# Nanobody substitutions against a Marinobacter transcriptional regulator

The target is a transcriptional regulator from Marinobacter, possibly a single domain of it.

Target sequence: MKVNISSVKEAGMLVRAVRKSERVRMDDLAGAAGVGYVFVSDAERGKETIQFGRFLRLLDELGIRMEFDVPESAMPIYRKLQEKGRKAAAIEEKGPASRSGI

Starting nanobody, numbered sequentially: QVQLQESGGGLVQPGGSLRLSCTASESNIIVFVMGWYRQISGKERELVARIRMRLPGIDYSDSVKGRFTITRDNTKNTVYLQMNSLKRGDTAVYYCNARLRTSSGNEDIWGQGTQVTVSS

This is the structural model for those sequences.
């Protein structure tokens, strides 16, 4: 089911609702996500300054999918940035082995 | 690149049973959630069953509750869907889905789909 959210507080309430619906303990979620118990508590209460990367770990562990409704005109630029990132990763993999072996 | 290996499916009579399996066949990945969605002809893809791989939690759609059972084998990154008491309305393409992390980041991976046909 998809739910529109417009605040950190609403996002936190959804995380708490999903966790409780499956009877997942806060400390088990924290352990699985590699974060502290206090971080989980703060996220569920809607603390405005939570670290976003860690928040995304909570979503992953709980199986919450996040979607962005974005202007279509942004997509060509986004795809170019993705391509640049793939090429950078490919170059990084070749560096040491390329230099030493051949 | 992570791929999902799906098996099972086929033709069965009403009241019959089938078992689907799905494996995430890549090393050095973390799998968070796996399960099945289905697409009935002319309709949108819908959840059938979903299981958390690292935490407790199983979600079933109301239409399959009590008839379908999802299980996991974390040593193989594999999930199984036992489908009992099949009905004609269960006829659909069943897609495995996995939410996981690789060295490239988080991914939402879909299988190619497995046909299930319930017909007398």

All structures and changes in binding described here are predictions, not measurements.

## Step 1: phenylalanine 32 to methionine

With methionine at this CDR1 position, the modelled interface deteriorates. Phe32 rests against the target's Asp60 and Glu61, whereas the variant cannot be placed reliably. A flat, rigid ring may suit this surface better than a flexible chain.

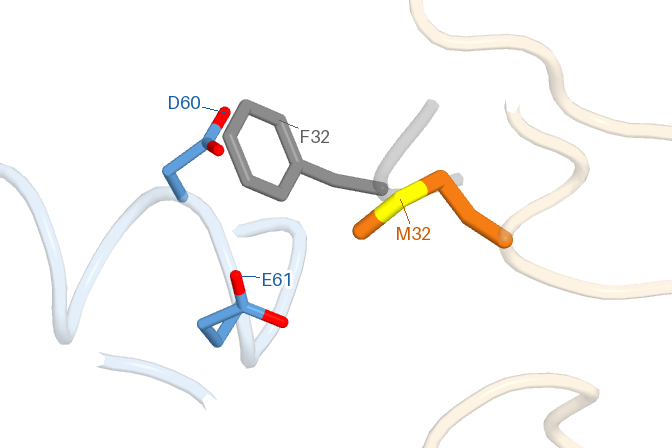
Phenylalanine 32 to methionine beside Asp60 and Glu61, with the old side chain gray, the new one orange and target residues blue. Each close-up shows one of several predicted models, with close polar atoms joined by dashes; some don't hold up in repeat predictions, and the text doesn't count them.

## Step 2: aspartate 108 to tyrosine

Tyrosine here in CDR3 is predicted to weaken binding. Asp108 forms a salt bridge with target Arg65, which a neutral ring cannot reproduce. That loss may explain why no dependable complex emerges.

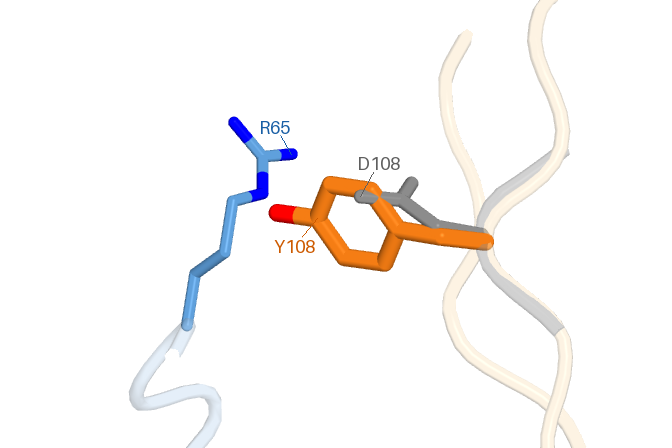
Aspartate 108 to tyrosine, superposed near target Arg65.

## Step 3: phenylalanine 32 to glycine, aspartate 108 to leucine

This pair underperforms in silico. Glycine removes the ring lying against target Asp60 and Glu61, while leucine removes the charge facing target Arg65. Either could account for the uncertain placement.

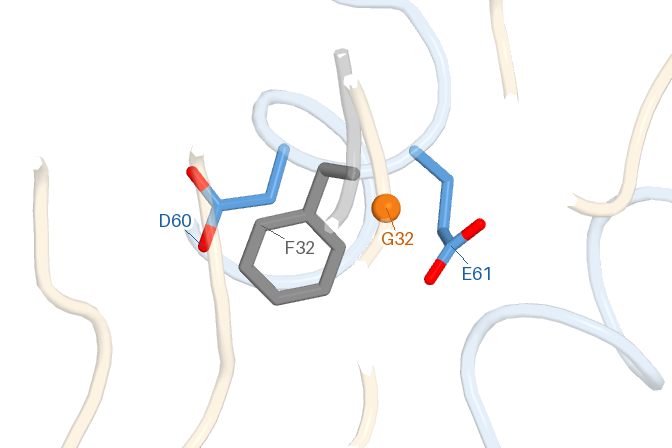
Phenylalanine 32 to glycine near target Asp60 and Glu61.

## Step 4: phenylalanine 32 to histidine, valine 33 to glutamate

These CDR1 substitutions are predicted to weaken binding, and the variant's position is unresolved. Histidine is more polar than Phe32, and glutamate adds negative charge where Val33 grazes target Asp60 and Gly63. Repulsion from Asp60 is plausible but not isolated.

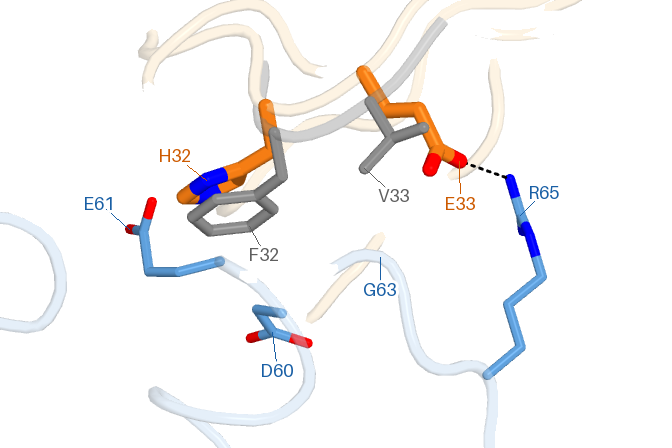
Phenylalanine 32 to histidine and valine 33 to glutamate near target Asp60, Glu61, Gly63 and Arg65.

## Step 5: arginine 52 to serine, asparagine 106 to leucine

The modelled interface deteriorates with this pair, leaving no trustworthy arrangement. Arg52 in CDR2 forms a salt bridge with target Glu22 and a hydrogen bond to the target's Leu62 backbone. Asn106 in CDR3 hydrogen-bonds to target Asp60, which a leucine side chain cannot do. This step cannot separate their effects.

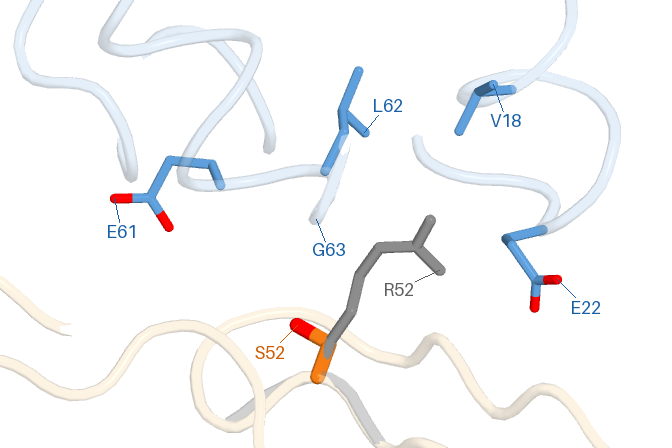
Arginine 52 to serine, superposed near target Glu22 and Leu62.

## Step 6: valine 33 to leucine, leucine 55 to isoleucine

Though conservative, these substitutions underperform in silico and give no reliable complex. Val33 is peripheral, but Leu55 in CDR2 nestles among the target's Val24, Asp28, Leu29, Ala32 and Glu61. Isoleucine branches nearer the backbone and may fit poorly, although the larger residue at 33 could also interfere.

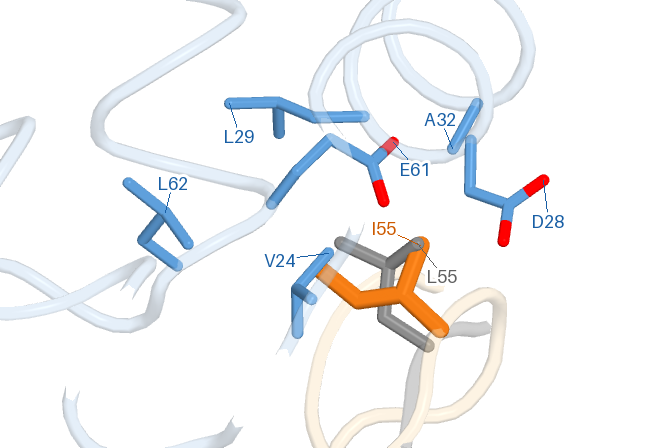
Leucine 55 to isoleucine among target Val24, Asp28, Leu29, Ala32 and Glu61.

## Step 7: isoleucine 58 to lysine

Lysine at this CDR2 position leaves predicted binding essentially unchanged. Both residues hydrogen-bond to target Glu22 through their backbone, which probably makes the side chain unimportant. The baseline keeps isoleucine.

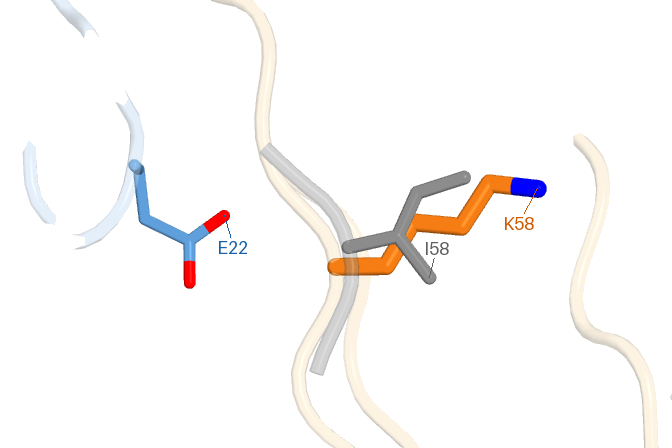
Isoleucine 58 to lysine beside target Glu22.

## Step 8: arginine 52 to threonine, glycine 57 to asparagine

Together, these CDR2 substitutions are predicted to weaken binding, and no clear docking geometry results. Threonine lacks Arg52's charge and reach toward target Glu22 and Leu62. Gly57 only skims target Glu22, but replacing it could restrict the loop's shape.

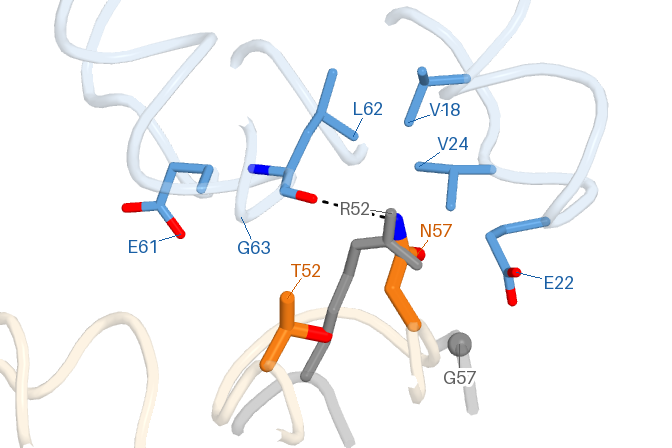
Arginine 52 to threonine and glycine 57 to asparagine near target Glu22, Val24 and Leu62.

## Step 9: phenylalanine 32 to lysine, arginine 52 to valine

This combination underperforms in silico and cannot be positioned with confidence. Lysine might seem a match for target Asp60 and Glu61, but it sacrifices the ring resting on them. Valine simultaneously removes Arg52's polar contacts, so the cause is ambiguous.

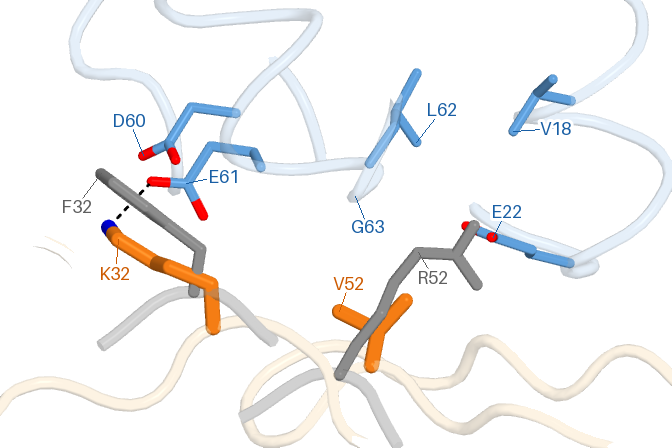
Phenylalanine 32 to lysine and arginine 52 to valine near target Glu22, Asp60, Glu61 and Leu62.

## Step 10: arginine 52 to tryptophan, leucine 55 to glutamine

With these substitutions the modelled interface deteriorates, and its geometry becomes uncertain. Tryptophan brings bulk beside target Glu22, while glutamine puts a polar amide against the target's hydrophobic Val24, Leu29 and Ala32. Either may be a poor fit.

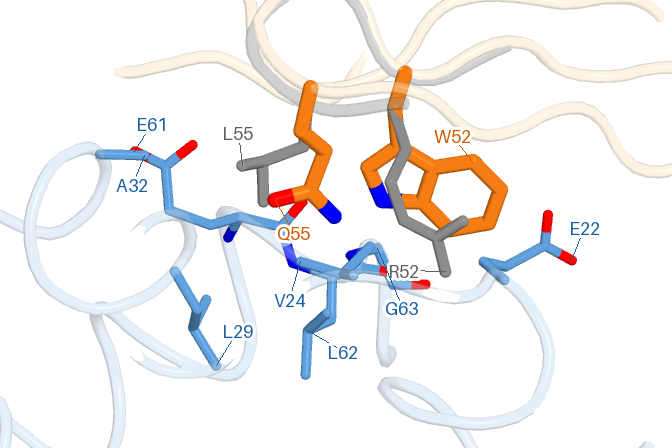
Arginine 52 to tryptophan and leucine 55 to glutamine, superposed near target Glu22, Val24, Leu29 and Ala32.

## Step 11: proline 56 to leucine

Leucine here is predicted to weaken binding, with no settled placement. Pro56 only brushes target Glu22 and Val24, so its contacts explain little. Its rigidity may help hold CDR2 in shape.

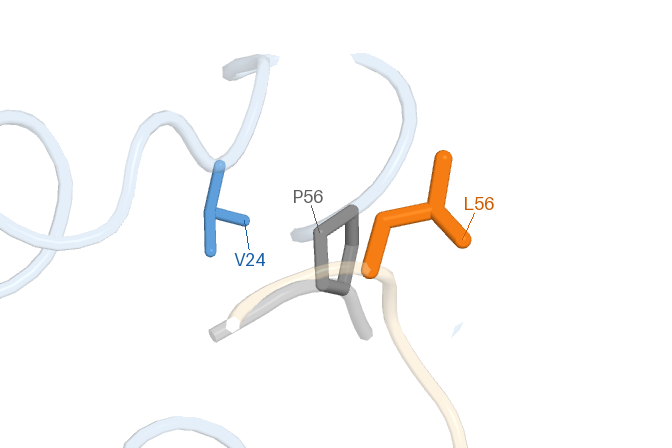
Proline 56 to leucine near target Val24.

## Step 12: phenylalanine 32 to histidine, glycine 57 to aspartate

The double variant underperforms in silico and lacks a credible docked structure. Histidine alters the ring against target Asp60 and Glu61, and aspartate brings a like charge toward target Glu22. Neither effect is isolated.

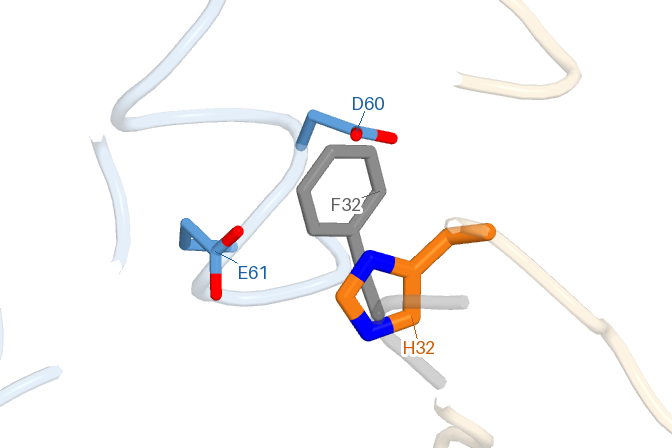
Phenylalanine 32 to histidine beside target Asp60 and Glu61.

## Step 13: arginine 52 to serine

With serine as the sole substitution, the modelled interface improves, and this becomes the baseline. Ser52 gives up arginine's salt bridge and hydrogen bond, retaining only a faint contact with target Glu22.

The nanobody shifts. Phe32 moves from target Asp60 and Glu61 to Leu62 and Gly63, Val33 meets target Glu22, and Arg54 loses its hydrogen bond to the target's Ala32 backbone. Serine's small size may permit this rearrangement. In hindsight, step 5 implicates leucine 106, at least alongside serine.

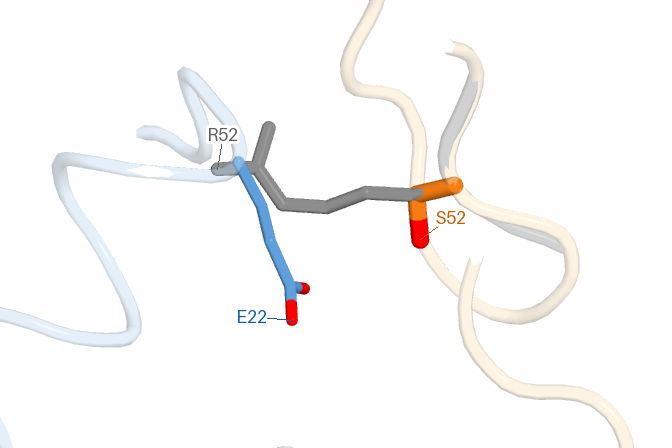
Arginine 52 to serine, superposed near target Glu22.

## Step 14: aspartate 59 to serine, arginine 99 to leucine

This pair outperforms the baseline in silico and is carried forward. In the shifted baseline, Asp59 in CDR2 pairs with target Arg23, while Arg99 in CDR3 pairs with target Glu22 and hydrogen-bonds to the target's Leu62 and Gly63 backbone.

Now Ser59 hydrogen-bonds to Glu22, and Leu99 lies against target Gly63 and Arg65. The nanobody moves again, returning Phe32 to target Asp60 and Glu61 and bringing Val33 to Gly63. Neutral residues may suit this arrangement because the starting design has like charges adjacent at both sites, Asp59 by Glu22 and Arg99 by Arg65. Neither substitution earns the credit alone.

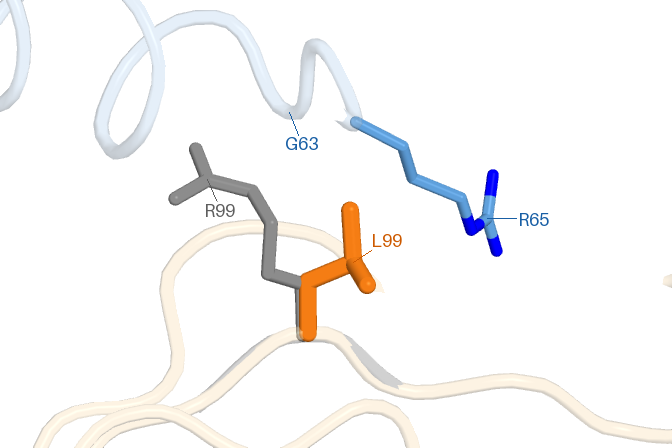
Arginine 99 to leucine, superposed near target Gly63 and Arg65.

## Step 15: serine 59 to tyrosine, leucine 99 to phenylalanine

The two aromatic substitutions are predicted to strengthen binding, and both enter the baseline. Tyr59 trades serine's hydrogen bond to target Glu22 for contact with target Ser21. Phe99 keeps target Gly63 and Arg65 and also reaches Asp60, while Pro56 settles against target Asp28. Broader surface coverage is a likely reason, though the rings' contributions are not separated.

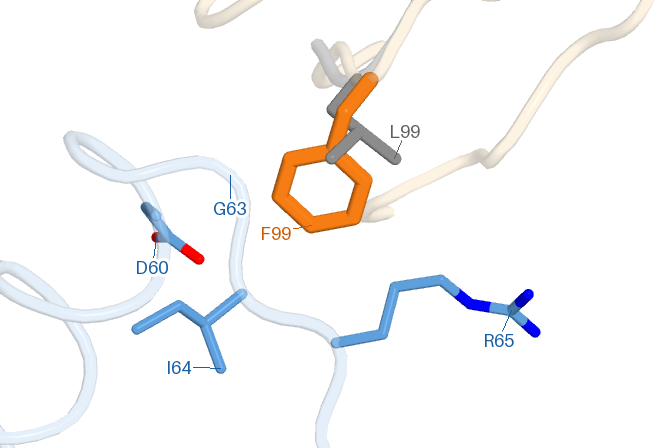
Leucine 99 to phenylalanine beside target Asp60, Gly63, Ile64 and Arg65.

## Step 16: tyrosine 59 to phenylalanine

Removing the hydroxyl makes no appreciable difference in silico. Tyr59 leans on target Ser21, whereas Phe59 makes only glancing contact with Ser21 and Glu22. The hydroxyl appears dispensable, but the baseline retains tyrosine.

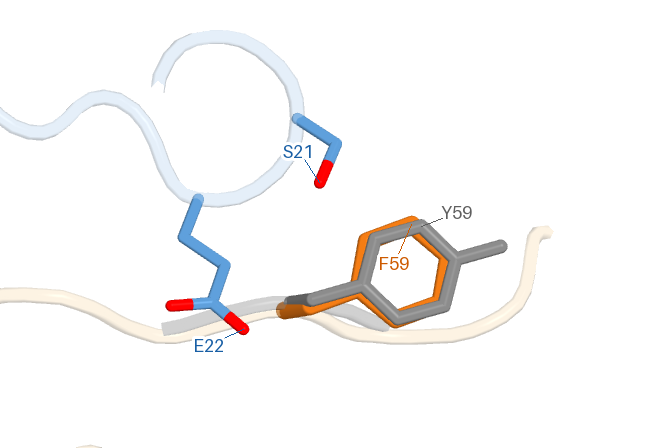
Tyrosine 59 to phenylalanine near target Ser21 and Glu22.

## Step 17: glycine 57 to histidine, arginine 101 to lysine

The modelled interface deteriorates sharply with this pair, leaving no dependable structure. Histidine may crowd the spot where Gly57 passes target Glu22 and Val24. Lysine keeps the charge of CDR3's Arg101 but may not reproduce its salt bridge with target Asp60.

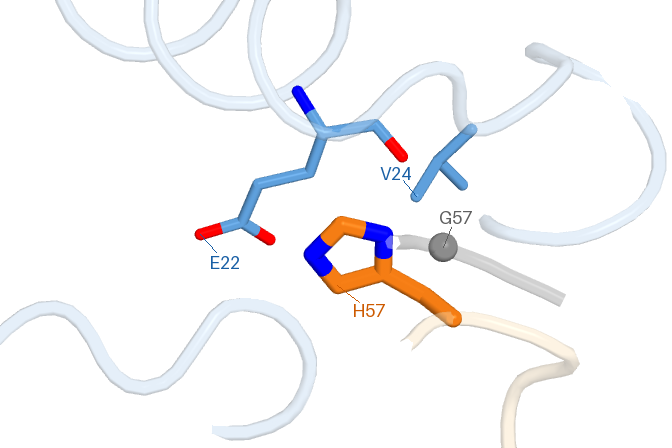
Glycine 57 to histidine near target Glu22 and Val24.

## Step 18: phenylalanine 32 to lysine, aspartate 108 to tyrosine

These substitutions are predicted to weaken binding greatly, and the variant cannot be placed reliably. They remove both the ring against target Asp60 and Glu61 and the salt bridge to target Arg65, consistent with the separate losses in steps 1 and 2.

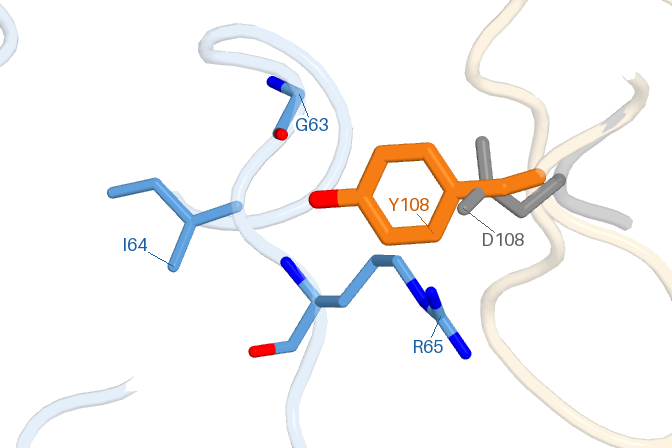
Aspartate 108 to tyrosine, superposed near target Gly63, Ile64 and Arg65.

## Step 19: leucine 55 to valine, arginine 101 to glycine

This pair underperforms by a wide margin in silico, without a convincing complex. Shorter valine may underfill the space among target Val24, Leu29 and Ala32, and glycine eliminates the salt bridge to target Asp60. Their shares are unknown.

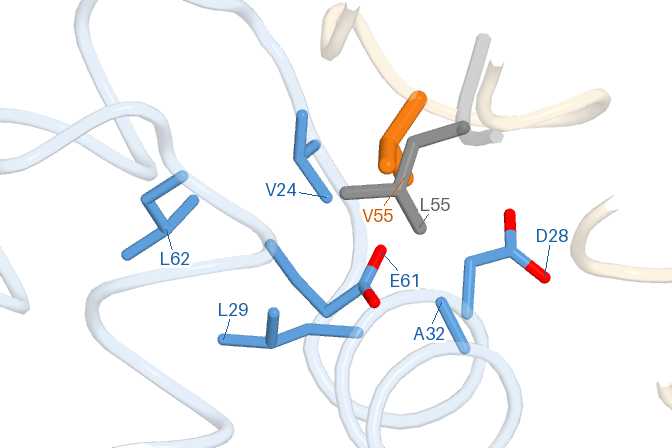
Leucine 55 to valine among target Val24, Asp28, Leu29, Ala32 and Glu61.

## The resulting design

The best design comes from step 15 and differs from the start by arginine 52 to serine, aspartate 59 to tyrosine and arginine 99 to phenylalanine. It far outperforms the starting nanobody in silico, although confidence in its interface is moderate.

Final sequence: QVQLQESGGGLVQPGGSLRLSCTASESNIIVFVMGWYRQISGKERELVARISMRLPGIYYSDSVKGRFTITRDNTKNTVYLQMNSLKRGDTAVYYCNAFLRTSSGNEDIWGQGTQVTVSS

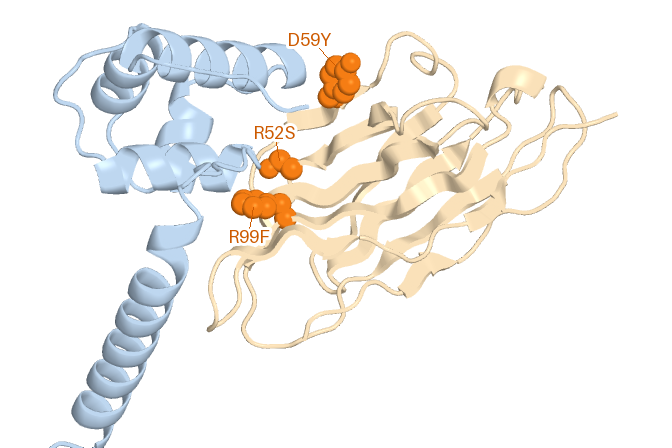
The final complex, with the target pale blue, the nanobody pale orange and side chains that differ from the start as orange spheres.

## What the predictions favor

The predictions favor hydrophobic contacts surrounded by matched charges. Nanobody Leu55 occupies the target's Val24, Leu29 and Ala32 patch, Phe32 covers target Asp60 and Glu61, and Phe99 spans target Asp60, Gly63 and Arg65. Either tyrosine or phenylalanine serves at nanobody position 59, near target Ser21.

Among the polar contacts, target Asp60 takes Arg101 and Asn106, Glu61 takes Arg54, and Arg65 takes Asp108. Nanobody Arg50 pairs with target Glu22 and hydrogen-bonds to the Leu62 and Gly63 backbone, the role Arg52 partly fills at the start. Serine is preferred at 52, and position 58, which contributes through its backbone, tolerates lysine.

The predictions argue against replacing nanobody Phe32, Pro56 or Asp108, each of which suffers from a single substitution. Changes to Val33, Leu55, Gly57, Arg101 and Asn106 also fare poorly, but only in pairs, so that evidence is weaker. A modelled salt bridge is not automatically worth keeping, since steps 13 and 14 both give some up and improve as the nanobody repositions.